Changes to a minibinder against NusB

The target was the transcription antitermination protein NusB from Carnobacteriaceae: MSLTRRDIREKALQALFQLSANEGLTIDQAIQQALTSEDELQDEVEVVEVPKYLDLVVTGVLQNQAIIDEKIQANLENWSMNRLAKTDLIIMRVAIFEMLYVTDVPGRVALNEALEITKLYSDEKSRKFVNGVLAKIVDQEN

The starting binder, 71 residues long, was: MAEELIEKLDEFAEKKGFPNLKLIGKIKRFIEKHPEKSFEEIIKDKDFQEMIKKSNKKSKKYFKKIKKVLQ

Predicted complex (target, then binder):
Amino acid sequence: MSLTRRDIREKALQALFQLSANEGLTIDQAIQQALTSEDELQDEVEVVEVPKYLDLVVTGVLQNQAIIDEKIQANLENWSMNRLAKTDLIIMRVAIFEMLYVTDVPGRVALNEALEITKLYSDEKSRKFVNGVLAKIVDQEN
Amino acid sequence: MAEELIEKLDEFAEKKGFPNLKLIGKIKRFIEKHPEKSFEEIIKDKDFQEMIKKSNKKSKKYFKKIKKVLQ
């Protein structure tokens, strides 16, 4: 059973969140933890084959984080980046990575997917905020 | 107030790399809907307790840690 791209975006959020919190964790470890961390009720932990798109998103966000964060900061208006919840920041990083670097994901799709993830992992105030920032970036990037 | 509770919850999750981000999100949304309630009132709320009961078994264990931090 393969993961959908929406599932993969959720796993990317989980992996990137763990990497931001744990200096000793490698990218491969964070991805495996996300793939096996579990809402699934299984008796044993298995090493899981990594979807190519998951690896692309996680490594791509990390490799391009400075550029991505610059775009976020430019569109925050009255907010400093330090005031953002880490979850909301990472959701936006994933979306902006897709907008900038993943040619088969239209910017509006990346925006809508970020909002769906925000509905699951954050609150309505965050969802409105994420929408406001990402909508401006979509308009800038066409 | 609700904003302070949400900030503490985010700080807890971020410092430890909390593995169940969906549970954090559910709790934040409940707090947001009840800005007049203290955390003690929220954990006694029947709808809140039902939300936690419907969570998977690992989430219930994690919620005990969250309660300790926010009390």
């Amino acid at each position: 059973m393969s993961l959908t791209r929406r599932d993969i975006r959720e796993k990317a959020l989980q992996a990137l969140f763990q990497l931001s919190a744990n200096e000793g964790l490698t990218i491969d470890q964070a991805i495996q933890q996300a793939l096996t961390s579990e809402d699934e009720l299984q008796d044993e932990v298995e090493v899981v084959e990594v979807p190519k798109y998951l690896d692309l998103v996680v490594t791509g966000v990390l490799q391009n984080q400075a550029i991505i964060d610059e775009k976020i900061q430019a569109n925050l208006e009255n907010w400093s980046m330090n005031r953002l919840a880490k979850t909301d920041l990472i959701i936006m990083r994933v979306a902006i990575f897709e907008m900038l670097y993943v040619t088969d994901v239209p910017g509006r799709v990346a925006l809508n997917e970020a909002l769906e993830i925000t509905k699951l992992y954050s609150d309505e105030k965050s969802r409105k905020f994420v929408n406001g920032v990402l909508a401006k970036i979509v308009d800038q990037e066409n | 107030m609700a904003e302070e509770l949400i900030e503490k919850l985010d700080e807890f999750a971020e410092k430890k790399g909390f593995p169940n981000l969906k549970l954090i999100g559910k709790i934040k949304r409940f707090i947001e809907k009840h800005p007049e309630k203290s955390f003690e009132e929220i954990i006694k709320d029947k709808d809140f307790q039902e939300m936690i009961k419907k969570s998977n078994k690992k989430s219930k264990k994690y919620f005990k840690k969250i309660k300790k931090v926010l009390q």

The site on NusB was mostly helical. It included F17 and Y121, polar Q14 and Q18, charged E10 and K86, an acidic loop at E38 to E40, and the stretch from K119 to K125. Nothing here was measured, and all structures and binding effects are computational predictions. Each design changed the binder and was compared with the baseline, the best design up to that point.

1. The first design combined F18Y and L21Y. Binder F18, in a loop, had hydrogen-bonded through its backbone to NusB's Q18, while L21, in helix 2, packed against NusB's Q14, F17 and Y121. The pair was expected to hurt binding badly, and no reliable complex emerged. Tyrosine may have been too bulky at 21, though either change could have been responsible.

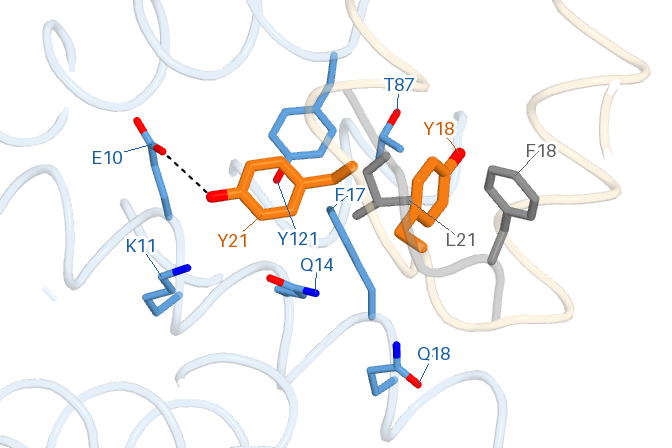
L21Y and F18Y near NusB's Q14, F17, Q18 and Y121, with old side chains gray, new ones orange and target residues blue. These views use one predicted model apiece and draw its polar contacts as dashes; only those that persist from model to model count as bonds in the text.

2. E14F and K15R both altered helix 1. E14 had rested against NusB's F17 and K86 and hydrogen-bonded to the K86 backbone, whereas K15 had no lasting contact. A large loss was expected. The binder's placement became uncertain, perhaps because phenylalanine cannot supply that hydrogen bond.

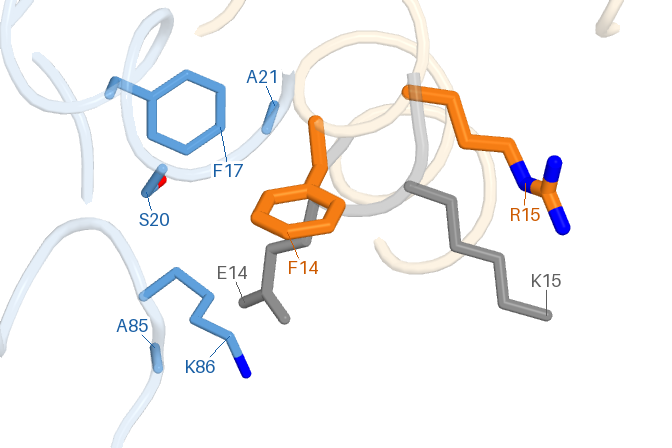
E14F and K15R near NusB's F17, A21 and K86.

3. K22E reversed a charge in helix 2, where the lysine had formed a salt bridge with NusB's E10 and lain against its Y121. This change alone was expected to hurt greatly. No dependable binding mode remained, plausibly because an attraction to E10 had become a repulsion.

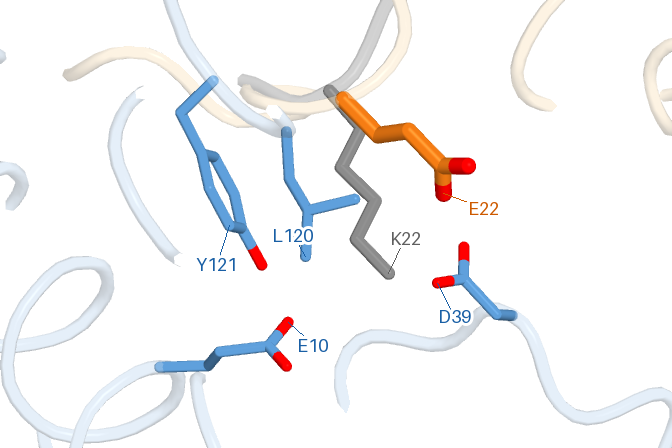
K22E near NusB's E10 and Y121.

4. K22F replaced the same lysine, while E32Q neutralized a helix 2 glutamate that sat against NusB's D123 and E124 and hydrogen-bonded to the nearby backbone. Together they were expected to hurt severely, and the docking was unresolved. Losing the salt bridge may have outweighed any relief from separating like charges.

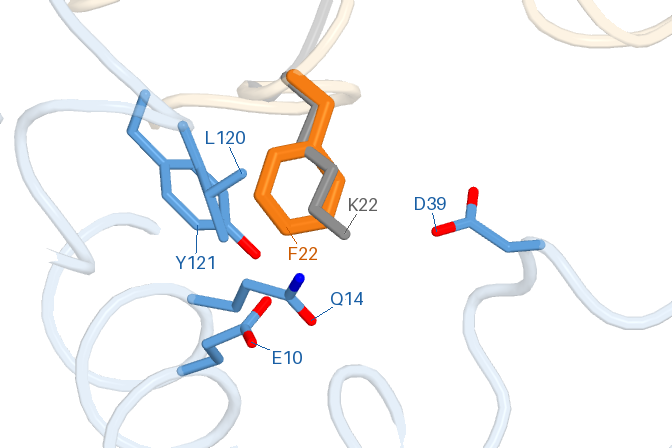
K22F near NusB's E10, L120 and Y121.

5. P19Y replaced a loop proline that only grazed NusB's Q18. It was expected to hurt, though less than the preceding changes. The model could not place the binder with confidence. Proline restricts the backbone, so its value may have lain in shaping the loop.

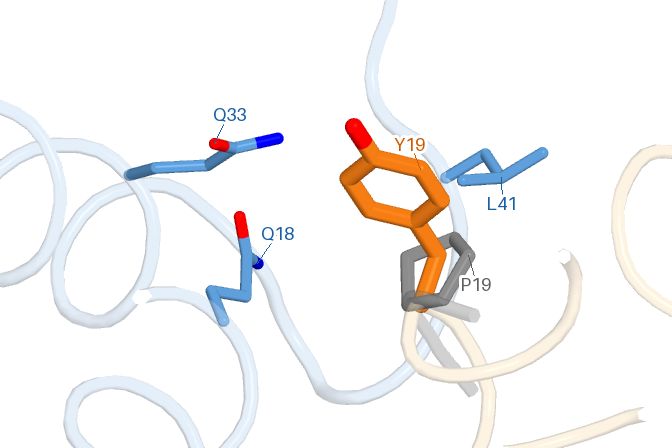
P19Y near NusB's Q18, Q33 and L41.

6. L21H changed only the leucine nestled among NusB's Q14, F17 and Y121. The expected harm was large, with no trustworthy arrangement of the two proteins. A flat, polar ring probably suited this partly aromatic surface less well than a branched hydrocarbon.

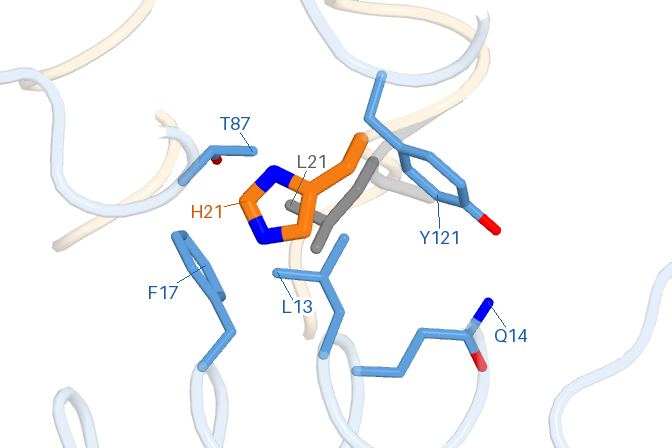
L21H near NusB's Q14, F17 and Y121.

7. K16T shortened a loop residue that had just brushed NusB's A21. It was expected to help greatly and became the baseline. The threonine made no persistent contact with NusB, so its contacts did not explain the gain, although an effect on loop shape was possible.

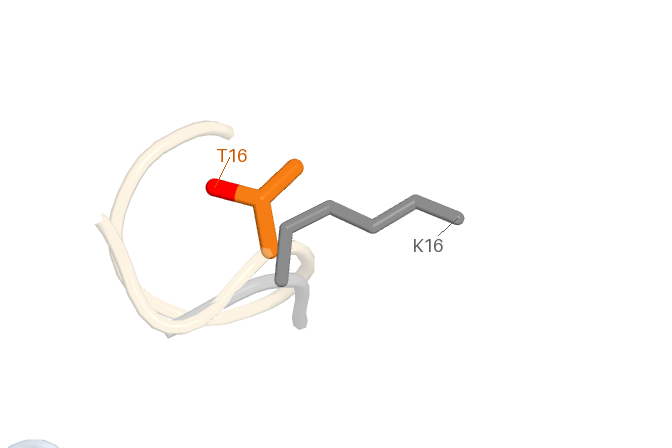
K16T, with no target residue close enough to be drawn.

8. E14V and P19G came next. E14 still met NusB's F17 and K86, and the P19 backbone now hydrogen-bonded to NusB's Q14. The combination was expected to hurt substantially and gave no clear docking. Valine lacks glutamate's reach and charge, and glycine may have loosened the loop.

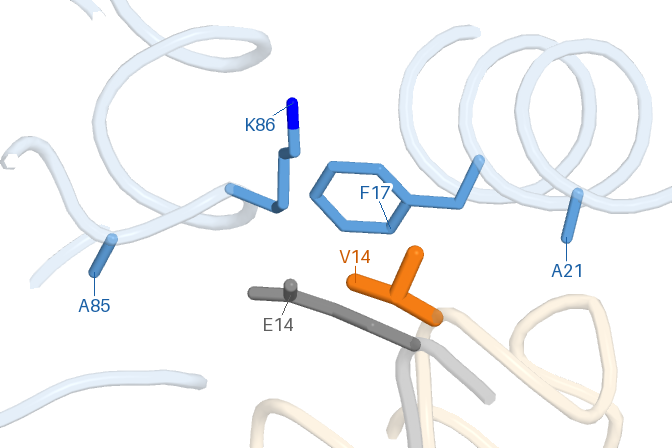
E14V near NusB's F17, A21 and K86.

9. K22R and R29K swapped basic residues in helix 2. K22 had paired with NusB's E10, and R29 had hydrogen-bonded to the backbone of NusB's K119 and L120. Heavy damage to binding was expected, and the complex was poorly defined. Since both charges were preserved, side-chain length and hydrogen-bond geometry probably mattered at one or both positions.

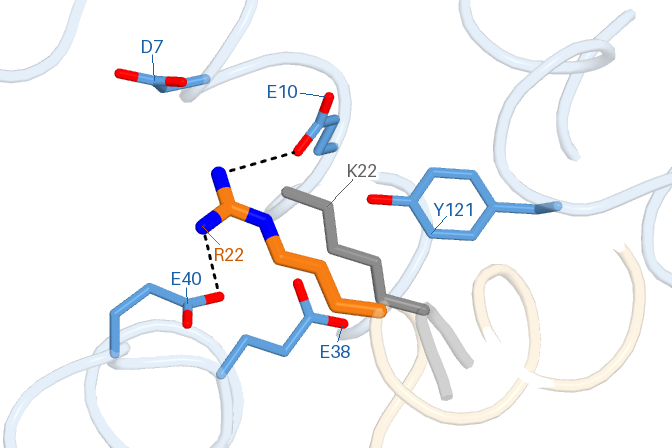
K22R near NusB's E10, E38 and Y121.

10. E14W enlarged the residue beside NusB's F17 and K86. L21T shrank the leucine, which in this baseline touched NusB's L13, Q14, F17 and Y121. This design was expected to hurt considerably and had no convincing fit. Crowding at 14 or lost nonpolar packing at 21 could account for that.

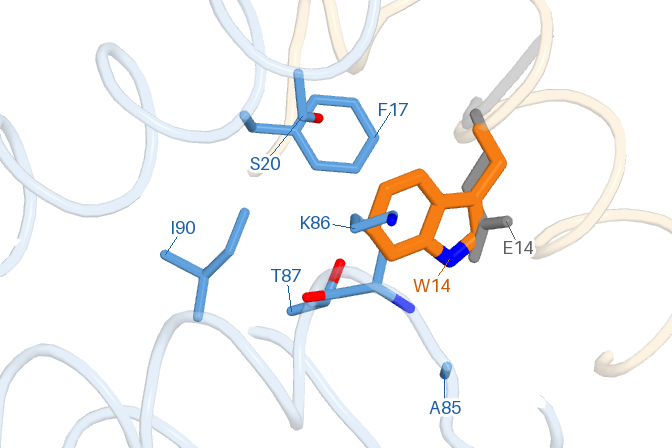
E14W near NusB's F17, K86 and T87.

11. E14R and L21P altered the same two residues flanking NusB's F17, including the L21 backbone that hydrogen-bonded to NusB's Q14. The pair was expected to hurt sharply, and the binder's position was unsettled. Arginine may have repelled NusB's K86, while proline cannot donate a backbone hydrogen bond.

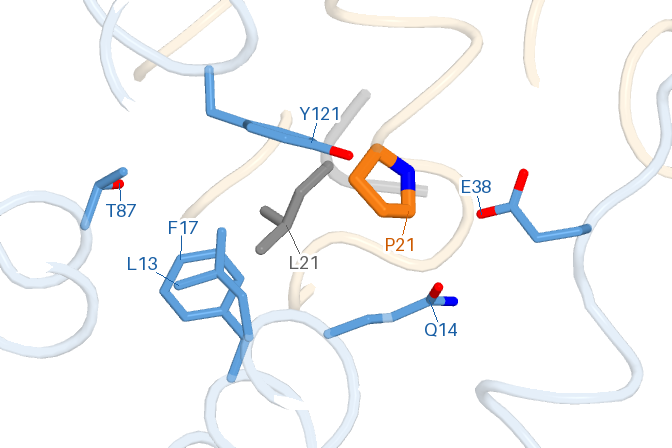
L21P near NusB's L13, Q14, F17 and Y121.

12. E14K reversed the charge beside NusB's K86, and E32D shortened the acid that touched NusB's D123 and hydrogen-bonded to its E124 backbone. The expected effect was a steep loss. K14 only skimmed NusB's F17, A21 and K86, while D32 lost its hydrogen bond but stayed beside D123. The design apparently gave up useful contacts without relieving the repulsion.

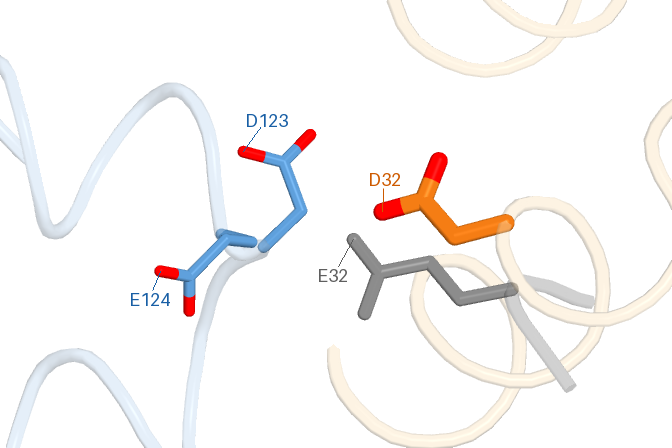
E32D near NusB's D123 and E124.

13. K57R changed a helix 5 lysine in glancing contact with NusB's Q42. It was expected to make little difference, and the baseline stood. The arginine formed a salt bridge with NusB's D43, and binder N56 gained contact with NusB's E40. Such exposed contacts may be worth little when water competes for them.

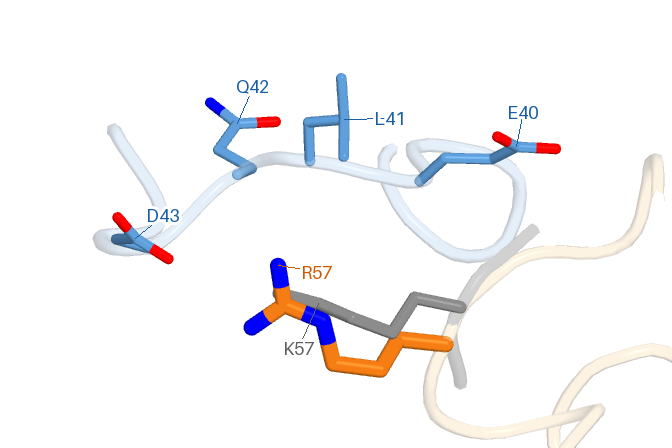
K57R near NusB's E40, Q42 and D43.

14. N20D changed a loop residue lightly touching NusB's Q14, S37 and E38, and I42L changed a helix 3 residue with no regular target contact. The pair was expected to help and was carried forward. L42 stayed off the interface, and D20 lay near the like charge of NusB's E38. These contacts did not explain the benefit, and neither change was tested alone.

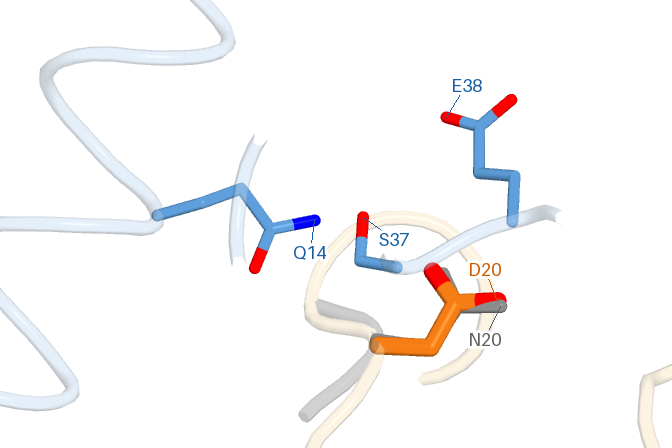
N20D near NusB's Q14, S37 and E38.

15. R29V removed the arginine that hydrogen-bonded to the backbone of NusB's K119, L120 and S122, while K57I replaced a lysine that by then had no stable contact. This was expected to hurt a great deal. V29 packed against NusB's D123, I57 made no lasting contact, and several contacts shifted elsewhere. The lost backbone hydrogen bonds were the likeliest cause.

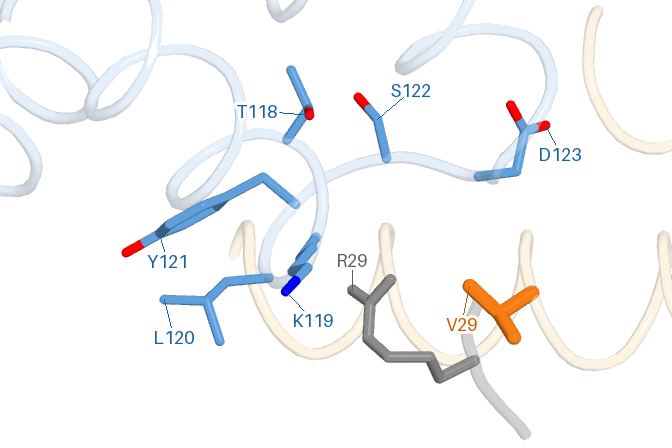
R29V near NusB's K119, L120, S122 and D123.

16. D20N restored the asparagine near NusB's E38. K28M replaced a helix 2 lysine that had hydrogen-bonded to the backbone of NusB's Y121 and touched its S122. A major setback was expected, and no credible complex formed in the model. Methionine could not keep that bond, but undoing N20D may also have contributed.

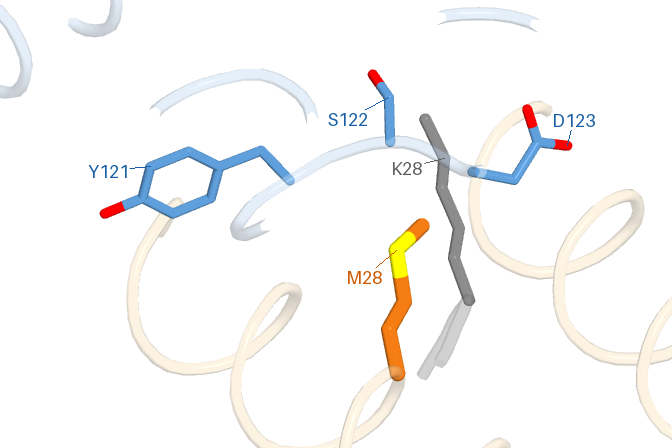
K28M near NusB's Y121, S122 and D123.

17. F18L changed the loop residue whose backbone bonded to NusB's Q18, and E32R reversed the charge beside NusB's D123. Together they were expected to help, giving a new baseline. R32 formed a salt bridge with D123, though it also approached NusB's positive K125. L18 made only faint contacts, and binder P19 now packed against NusB's F17. Backbone-mediated bonds from binder E14, G17 and position 18 were lost. Turning repulsion into attraction probably contributed, but F18L may have shared the credit.

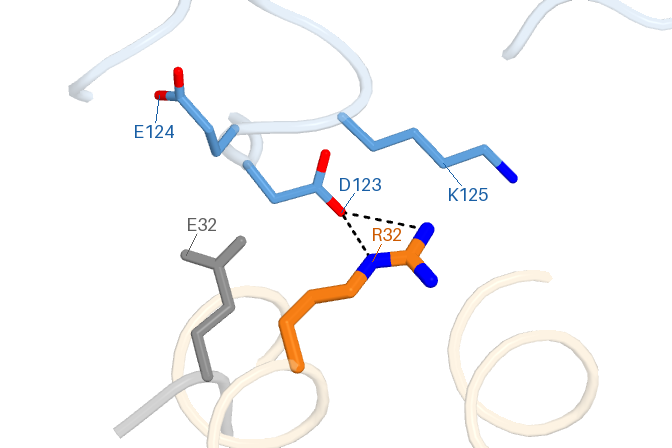
E32R near NusB's D123, E124 and K125.

18. E14D shortened the glutamate packed against NusB's F17 and K86, and N56V replaced a loop residue touching NusB's E40. The design was expected to hurt markedly and was not kept. Its placement was unreliable, perhaps because aspartate had too little reach or because valine disturbed the loop at 56.

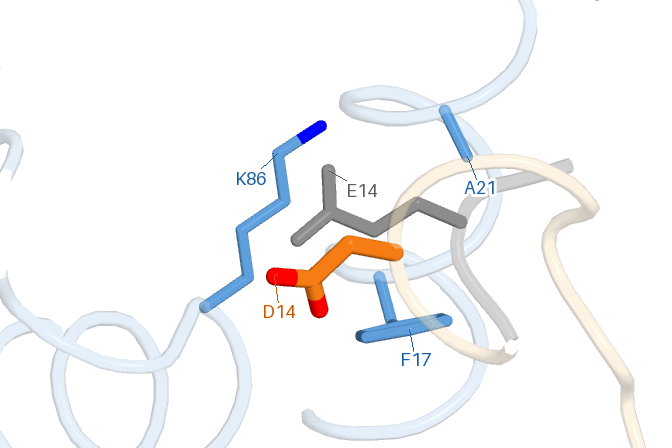
E14D near NusB's F17, A21 and K86.

The best design overall was design 17, which carried K16T, F18L, N20D, E32R and I42L. It had a confidently modelled interface and was expected to bind far better than the start.

Its sequence was: MAEELIEKLDEFAEKTGLPDLKLIGKIKRFIRKHPEKSFEELIKDKDFQEMIKKSNKKSKKYFKKIKKVLQ

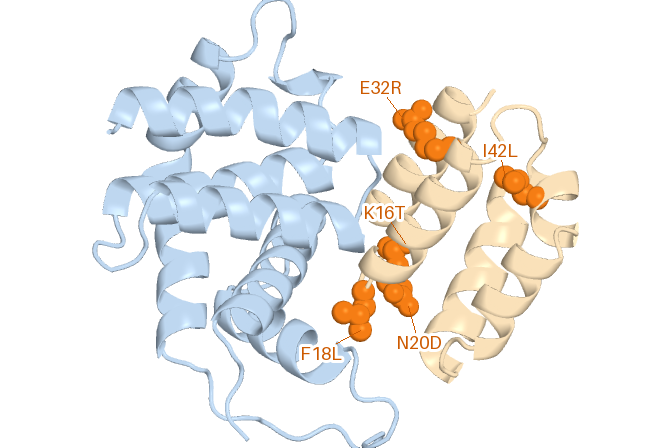
The final complex, with NusB pale blue, the binder pale orange and side chains that differ from the start as orange spheres.

The predictions favored a compact nonpolar center surrounded by well-placed polar groups. Binder L21 packed against NusB's Q14, F17 and Y121, with A13 and P19 also covering F17. K22 paired with NusB's E10. The strongest evidence supported keeping leucine at 21, lysine at 22 and proline at 19, since a lone change at each was expected to hurt.

The predictions also favored glutamate at binder position 14, beside NusB's F17 and K86, arginine at 29 to reach the backbone of NusB's K119, L120 and S122, and arginine at 32 opposite NusB's D123. These preferences, like that for lysine at 28, came from paired changes and were less certain. Threonine at 16 was strongly favored despite making no steady contact.

The things to avoid were rings or small polar residues at 21, an acid facing NusB's E10, and side chains too short to reach the backbone from 29. An added salt bridge at the edge brought no clear predicted gain, and even changes that preserved charge could not be assumed harmless.